# Nanobody design against the S-protein homolog of Ceratodon purpureus

Target sequence: MATPFRSWALLMLAVAMVIPQDVVAPQPKMSVRLLNHLPGKLTVHCKASVDKVDLGEQFVEAGKDYYFSFYVNNWGTSVYWCKFKFGSMWNSFDVWTGPGFSGPCQHCFWAVEMDGFYRAEEGREPTSFQKPWLH

Starting nanobody, numbered sequentially along the chain: EVQLVESGGGLVQPGGSLRLSCAASGGTFPILAMGWFRQAPGKEREFVAAINTNIGATAYADSVKGRFTISADNSKNTAYLQMNSLKPEDTAVYYCAKNDRRGTYDWGQGTLVTVSS

Co-folded model of the target and the binder:
């Protein structure tokens, strides 16, 4: 029988040599893309719930998109919310929520349609209905 | 097969009024949204007005706000465009459009509106 204490001790040391998952890595960069599928100009104004970010009012032409990216804050509490307007239609809601990994999407892709707002992870078609228009 | 039929175009003097109609037939109902676009000779087609047929909310191009009014009758799958205070620059072929969910539009054949003294 092999000397199990020496082999067992080496196995324990090999397991203990696993690099801790908390070793510093670059903060992940997250993003939002808002695709305007409306027949006309969409007004959008996005802010982070952290008081220091206001992305300003944007006018997105029909068929165009609006894209922004950001680093998640160290507390994992970043929230980006947007106000949307198209004529008498409007709504305001969160387009990205932290913590980033546990949120519904990391790179959130929204399509703005005449019947409401749809979402997916970037690279997928945004077919998941999320929010209606208010009037 | 979806059919969109525009009517109500014609010749009118500046300051006059016209009412366009667009009836949708065939295809899948209910319609999510209907709208109007226009194209003047030598120009690109431009957005004029849209209505969300479910909630009745509307949107207009800046050039027509306050002069044009879009409405819909869902029981008839018909949209209307009331055009008041018409100007020579409103001269165009007006197209009815039906929106589906993916930014895709079905178009009518168009109706000519001429505003001239």
């Amino acid at each position: 029988m092999a000397t199990p204490f020496r082999s067992w001790a080496l196995l324990m040391l090999a397991v203990a040599m696993v690099i801790p998952q908390d070793v510093v890595a670059p903060q992940p960069k997250m993003s939002v893309r808002l695709l305007n599928h409306l027949p006309g100009k969409l007004t959008v104004h996005c802010k982070a719930s952290v008081d220091k970010v206001d992305l300003g009012e944007q006018f997105v032409e029909a068929g165009k998109d609006y894209y922004f990216s950001f680093y998640v804050n160290n507390w994992g509490t970043s929230v980006y919310w947007c106000k949307f307007k198209f004529g008498s239609m409007w709504n305001s809601f969160d387009v990205w929520t932290g913590p980033g990994f546990s949120g519904p999407c990391q790179h959130c892709f929204w399509a703005v349609e005449m019947d409401g707002f749809y979402r997916a992870e970037e690279g997928r078609e945004p077919t998941s209905f999320q929010k209606p228009w208010l009037h | 097969e979806v059919q969109l039929v525009e009517s109500g175009g014609g010749l009118v003097q500046p300051g006059g009024s016209l009412r366009l109609s667009c009836a949708a037939s065939g295809g899948t109902f209910p319609i999510l949204a209907m709208g109007w676009f226009r194209q003047a000779p030598g120009k690109e087609r431009e957005f004029v007005a849209a209505i969300n047929t479910n909630i009745g909310a509307t949107a207009y191009a800046d050039s027509v706000k306050g002069r044009f009014t879009i409405s819909a009758d869902n029981s008839k799958n018909t949209a209307y465009l009331q055009m008041n205070s018409l100007k020579p620059e409103d001269t165009a072929v007006y197209y009815c459009a039906k929106n589906d969910r993916r930014g895709t539009y079905d178009w009518g054949q168009g109706t000519l509106v001429t505003v001239s003294s």

None of these binders has been made or assayed, so all structures and binding outcomes are predictions.

## Contacts of CDR2 and CDR3

The first step evaluates G56E with R102M, and the predicted effect on binding is strongly unfavorable. Gly56 in CDR2 has no steady target contact, and Arg102 in CDR3 only grazes the target's His37, Glu113 and Thr127. The variant cannot be placed reliably, and such faint contacts do not explain why. The starting design remains the running best.

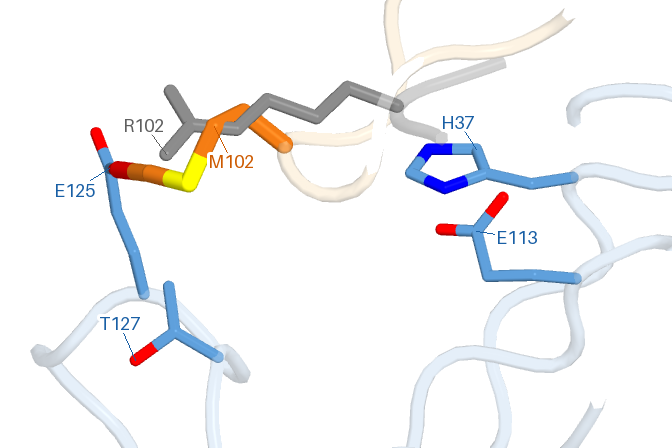
R102M near the target's His37, Glu113, Glu125 and Thr127, with the old side chain gray, the new one orange and target residues blue. Throughout, dashed lines are the polar contacts of just the one model drawn; only those that persist from model to model count as bonds in the text.

For A59S with G103T, the call is that predicted binding is sharply down. Ala59 rests against the target's Phe86, while the backbone of Gly103 hydrogen-bonds to the target's Glu113. No dependable binding mode emerges. Serine may suit an aromatic neighbor poorly, or branched threonine may strain CDR3, but the effects cannot be separated.

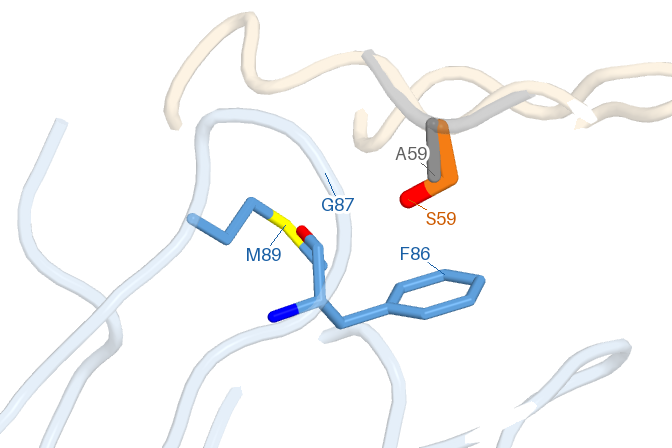
A59S, overlaid on the earlier pose, with the target's Phe86, Gly87 and Met89.

## CDR2 and the target's C-terminal region

The binder with A57V should bind far less avidly than the running best. Ala57 sits against the target's Met89 and His135, and with valine the model finds no convincing arrangement. Since both side chains are nonpolar, the likely problem is bulk.

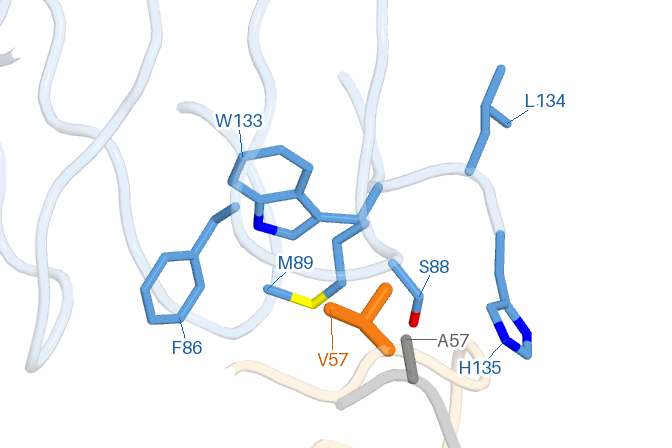
A57V, overlaid on the earlier pose, with the target's Ser88, Met89 and His135.

The I55Y variant, modelled with the target, is seemingly a much weaker binder. Ile55 lies against the target's Trp133 and His135, and its backbone hydrogen-bonds to that histidine. Tyrosine leaves the placement uncertain, suggesting that its long, flat side chain cannot reproduce the fit of isoleucine.

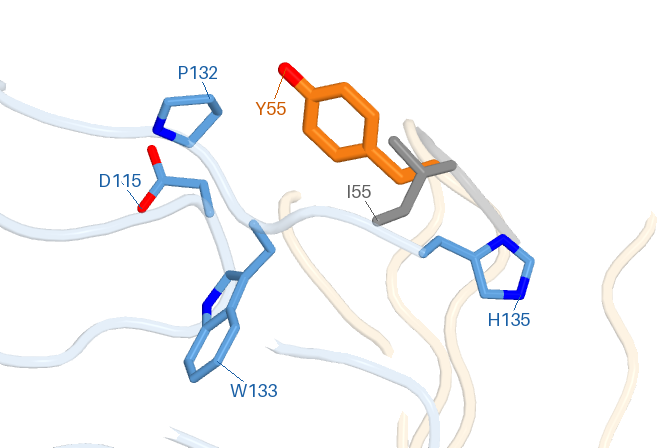
I55Y, overlaid on the earlier pose, with the target's Pro132, Trp133 and His135.

Variant A57M behaves in the prediction as a severely compromised binder. The alanine's contacts with the target's Met89 and His135 give way to an unresolved interface. Even flexible, unbranched methionine seems too large here.

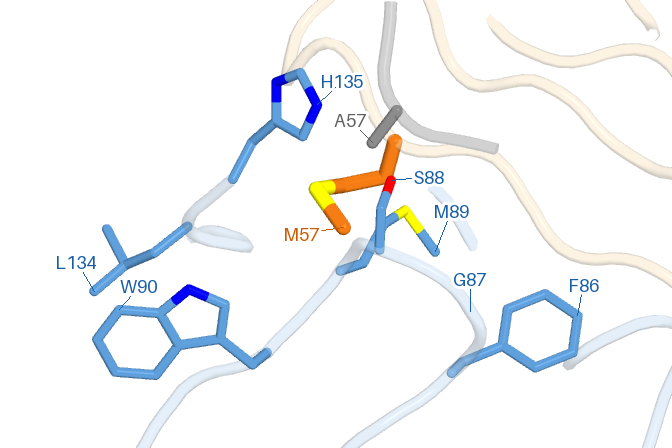
A57M, overlaid on the earlier pose, with the target's Phe86, Met89 and His135.

The next step evaluates I55E with N99W, and the computed verdict is strongly unfavorable. Glu55 keeps the backbone hydrogen bond to the target's His135 but loses isoleucine's packing against Trp133 and His135. In CDR3, Trp99 retains asparagine's contact with the target's Met114 and also reaches Pro39.

Elsewhere, the binder's Arg101 gains contact with the target's Tyr118, while its Asn52 and Tyr105 lose their packing against Met89 and Pro39, respectively. The losses may outweigh the gains, though neither replacement can be blamed individually.

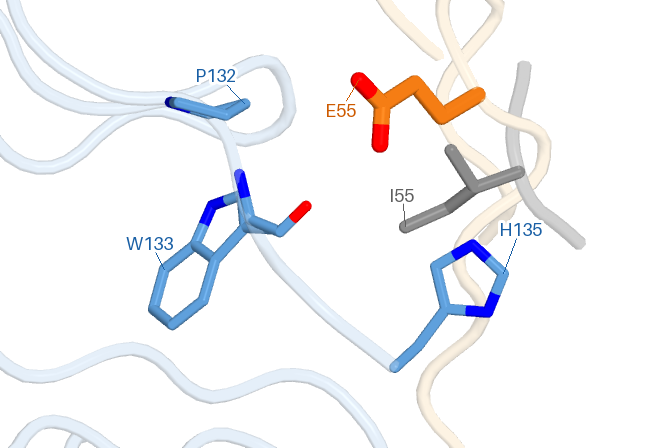
I55E with the target's Pro132, Trp133 and His135.

The call for A57I is that expected binding is far down. Isoleucine replaces the methyl group nestled against the target's Met89 and His135, and no reliable complex results. As with valine and methionine, crowding is the simplest reading.

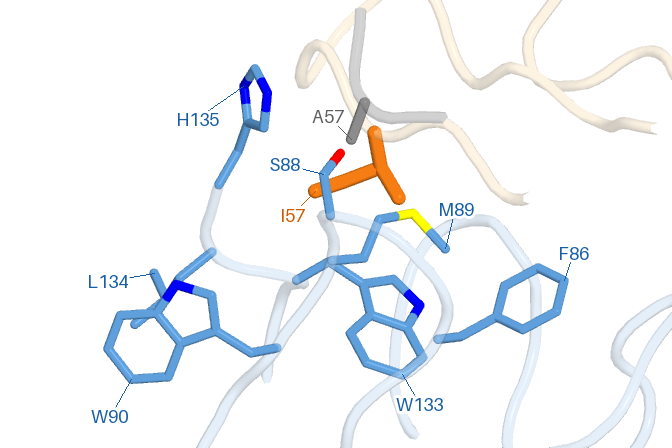
A57I, overlaid on the earlier pose, with the target's Met89, Trp133 and His135.

## Loops around the target's Glu113 to Asp115 and His135

The binder with I51L and R102D should bind much less avidly than the running best. Ile51 in CDR2 only brushes the target's Met114, and Arg102 lies near its His37, Glu113 and Thr127. The variant's position is uncertain. Aspartate could be repelled by Glu113, although the leucine may also contribute.

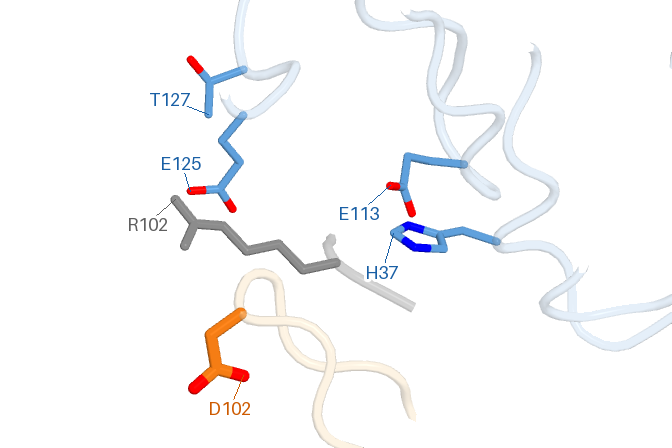
R102D, overlaid on the earlier pose, with the target's His37, Glu113, Glu125 and Thr127.

Modelled in the complex, L32W appears to be a far weaker binder. Leu32 in CDR1 leans on the target's Asp115, and the tryptophan variant has no trustworthy placement. The indole ring may need more room than this spot offers.

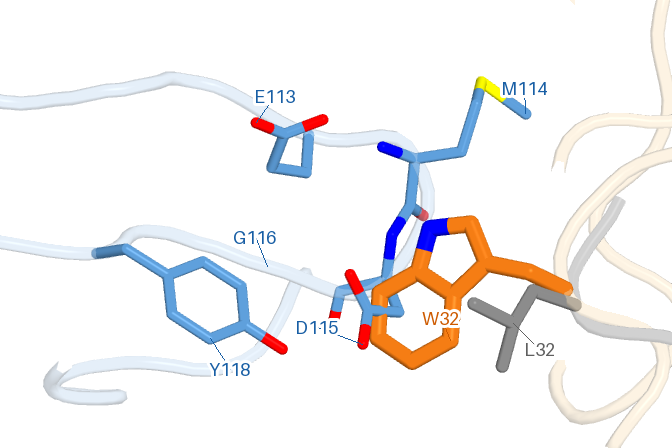
L32W, overlaid on the earlier pose, with the target's Met114, Asp115 and Tyr118.

Variant I55D is predicted to be a badly compromised binder. It removes the isoleucine lying against the target's Trp133 and His135, and no clear binding mode remains. Together with the tyrosine and glutamate variants, this suggests that the site prefers a medium-sized aliphatic side chain.

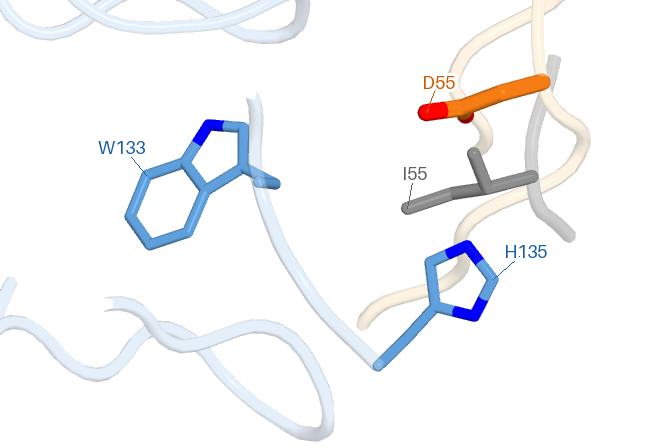
I55D with the target's Trp133 and His135.

## CDR3 and CDR2 near the target's His37, Pro39 and Met89

This step evaluates A57G with G103F, and the predicted effect is favorable. Where Ala57 presses against the target's Met89 and His135, glycine only skims these residues and Ser88, and the binder's Ile55 now reaches Met89. Phe103 trades glycine's backbone hydrogen bond to the target's Glu113 for packing against His37 and Glu113.

Removing the methyl group may let CDR2 settle closer, and the new ring may cover more target surface, but neither replacement is tried alone. Both are carried forward in the new running best.

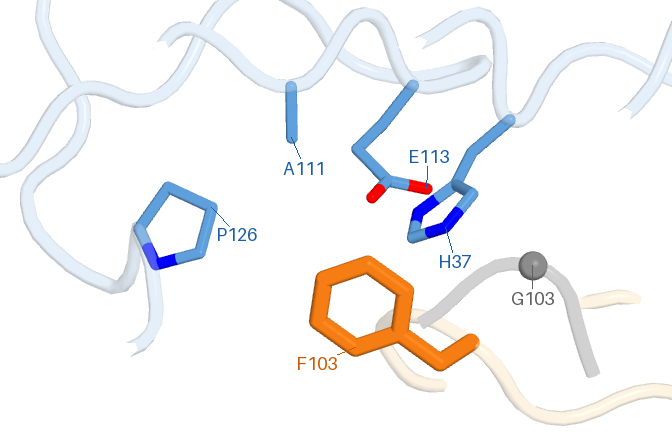
G103F with the target's His37, Ala111, Glu113 and Pro126.

For A50Y with G56D, the modelled call is that binding is steeply down. In CDR2, Ala50 lightly touches the target's Pro39 and Met114, and Gly56 grazes its His135. The variant cannot be positioned with confidence. Tyrosine may crowd the interface, or the loop may need glycine's flexibility, which would also fit the earlier G56E variant.

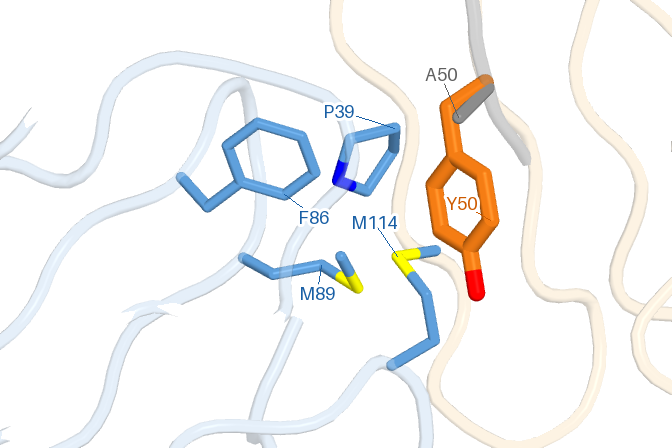
A50Y, overlaid on the earlier pose, with the target's Pro39, Phe86, Met89 and Met114.

The binder with R102D alone should bind far less avidly than the running best. Arg102 now only skirts the target's Tyr118, Pro126 and Thr127, yet aspartate leaves the complex undefined. These light contacts explain little. Positive charge may matter near the target's acidic residues, an inference consistent with the R102M variant too.

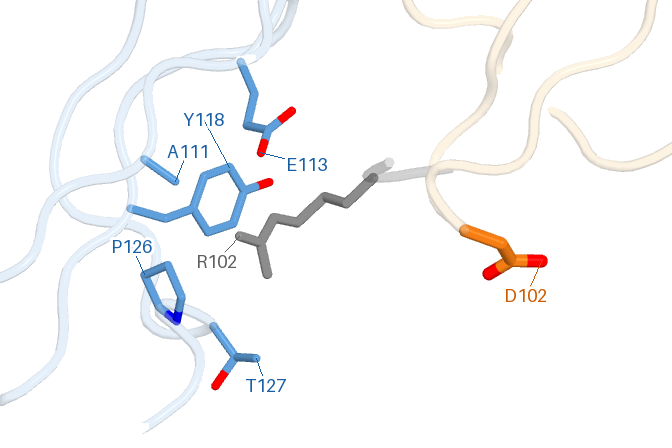
R102D, overlaid on the earlier pose, with the target's Glu113, Tyr118, Pro126 and Thr127.

The variant with G57Y and Y105V is, as modelled, seemingly a much poorer binder. Gly57 just meets the target's Ser88, Met89 and His135, while Tyr105 in CDR3 now only brushes its His37, Pro39 and Met114. No credible arrangement is found. The result fits limited space at position 57, though the valine could share responsibility.

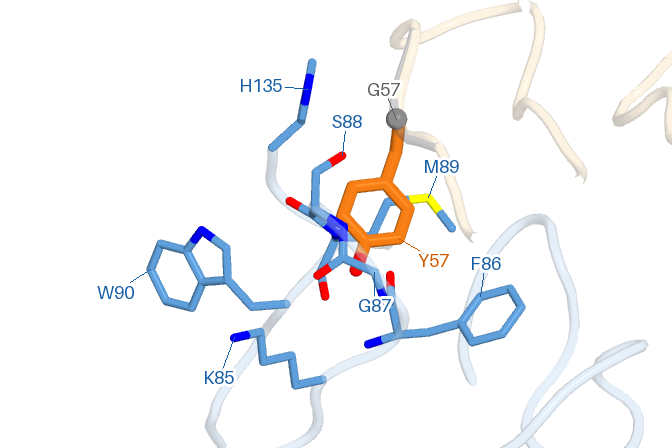
G57Y, overlaid on the earlier pose, with the target's Ser88, Met89 and His135.

Variant N99I behaves computationally as an improved binder. Asn99 has no steady target contact in the running best, whereas isoleucine sits against the target's Pro39, a good nonpolar partner. The binder's Arg101 also gains packing against the target's Glu113, a salt bridge to Asp115 and a hydrogen bond to Tyr118, while Phe103 loses its packing against Glu113.

The benefit may therefore come partly from a rearranged CDR3. Tryptophan also reaches Pro39 from this position, but its variant includes I55E and lacks A57G and G103F, so the two cannot be compared directly. N99I is carried forward.

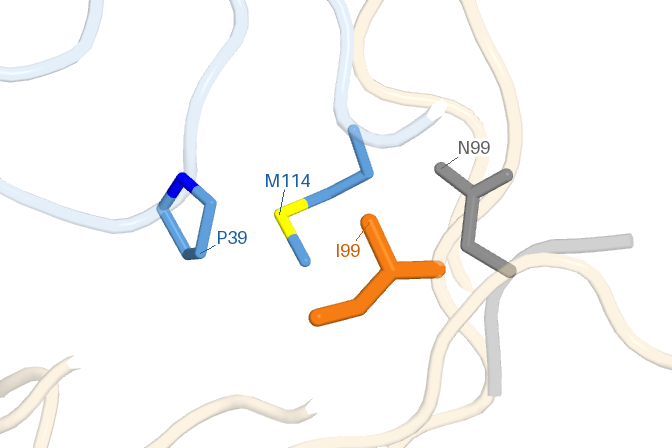
N99I with the target's Pro39 and Met114.

## The whole interface

The best design overall combines A57G, N99I and G103F. It is predicted to bind far better than the start, with a confidently modelled interface.

Final sequence: EVQLVESGGGLVQPGGSLRLSCAASGGTFPILAMGWFRQAPGKEREFVAAINTNIGGTAYADSVKGRFTISADNSKNTAYLQMNSLKPEDTAVYYCAKIDRRFTYDWGQGTLVTVSS

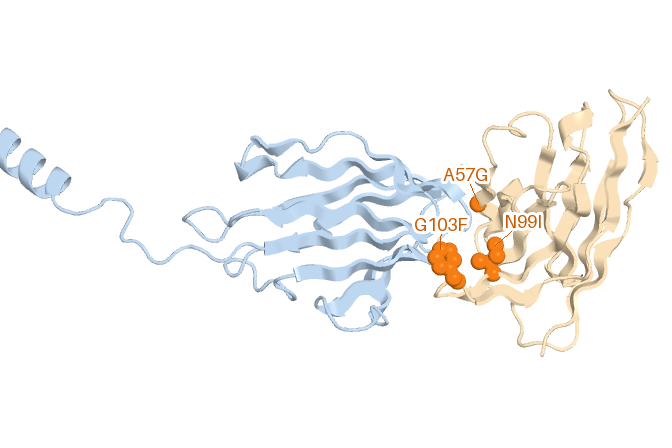
The final complex, with the target pale blue, the binder pale orange and side chains that differ from the start as orange spheres.

The predictions favor nonpolar cover for the target's hydrophobic residues. The binder's framework Phe37 and Phe47 join Ile99 on Pro39, Phe47 and Ala59 meet Phe86, and Ala33 meets Met114. Aliphatic Ile55 spans the target's Met89, Trp133 and His135, Leu32 rests on Asp115, and aromatic Phe103 covers His37, Ala62 and Gly63.

Polar contacts complete the modelled interface. The binder's Asn52 hydrogen-bonds to the backbone of the target's Met114, and the backbones of Ile55, Thr58 and Arg102 bond to the target's His135, Ser88 and Glu113, respectively. Salt bridges link the binder's Arg101 to the target's Asp115, and its Asp62 to the target's Lys41.

The predictions also favor keeping arginine at binder position 102, glycine or alanine at 57 and, less certainly, glycine at 56. They argue against anything larger than alanine at 57, tyrosine or acidic residues at 55, tryptophan at 32 and aspartate at 102.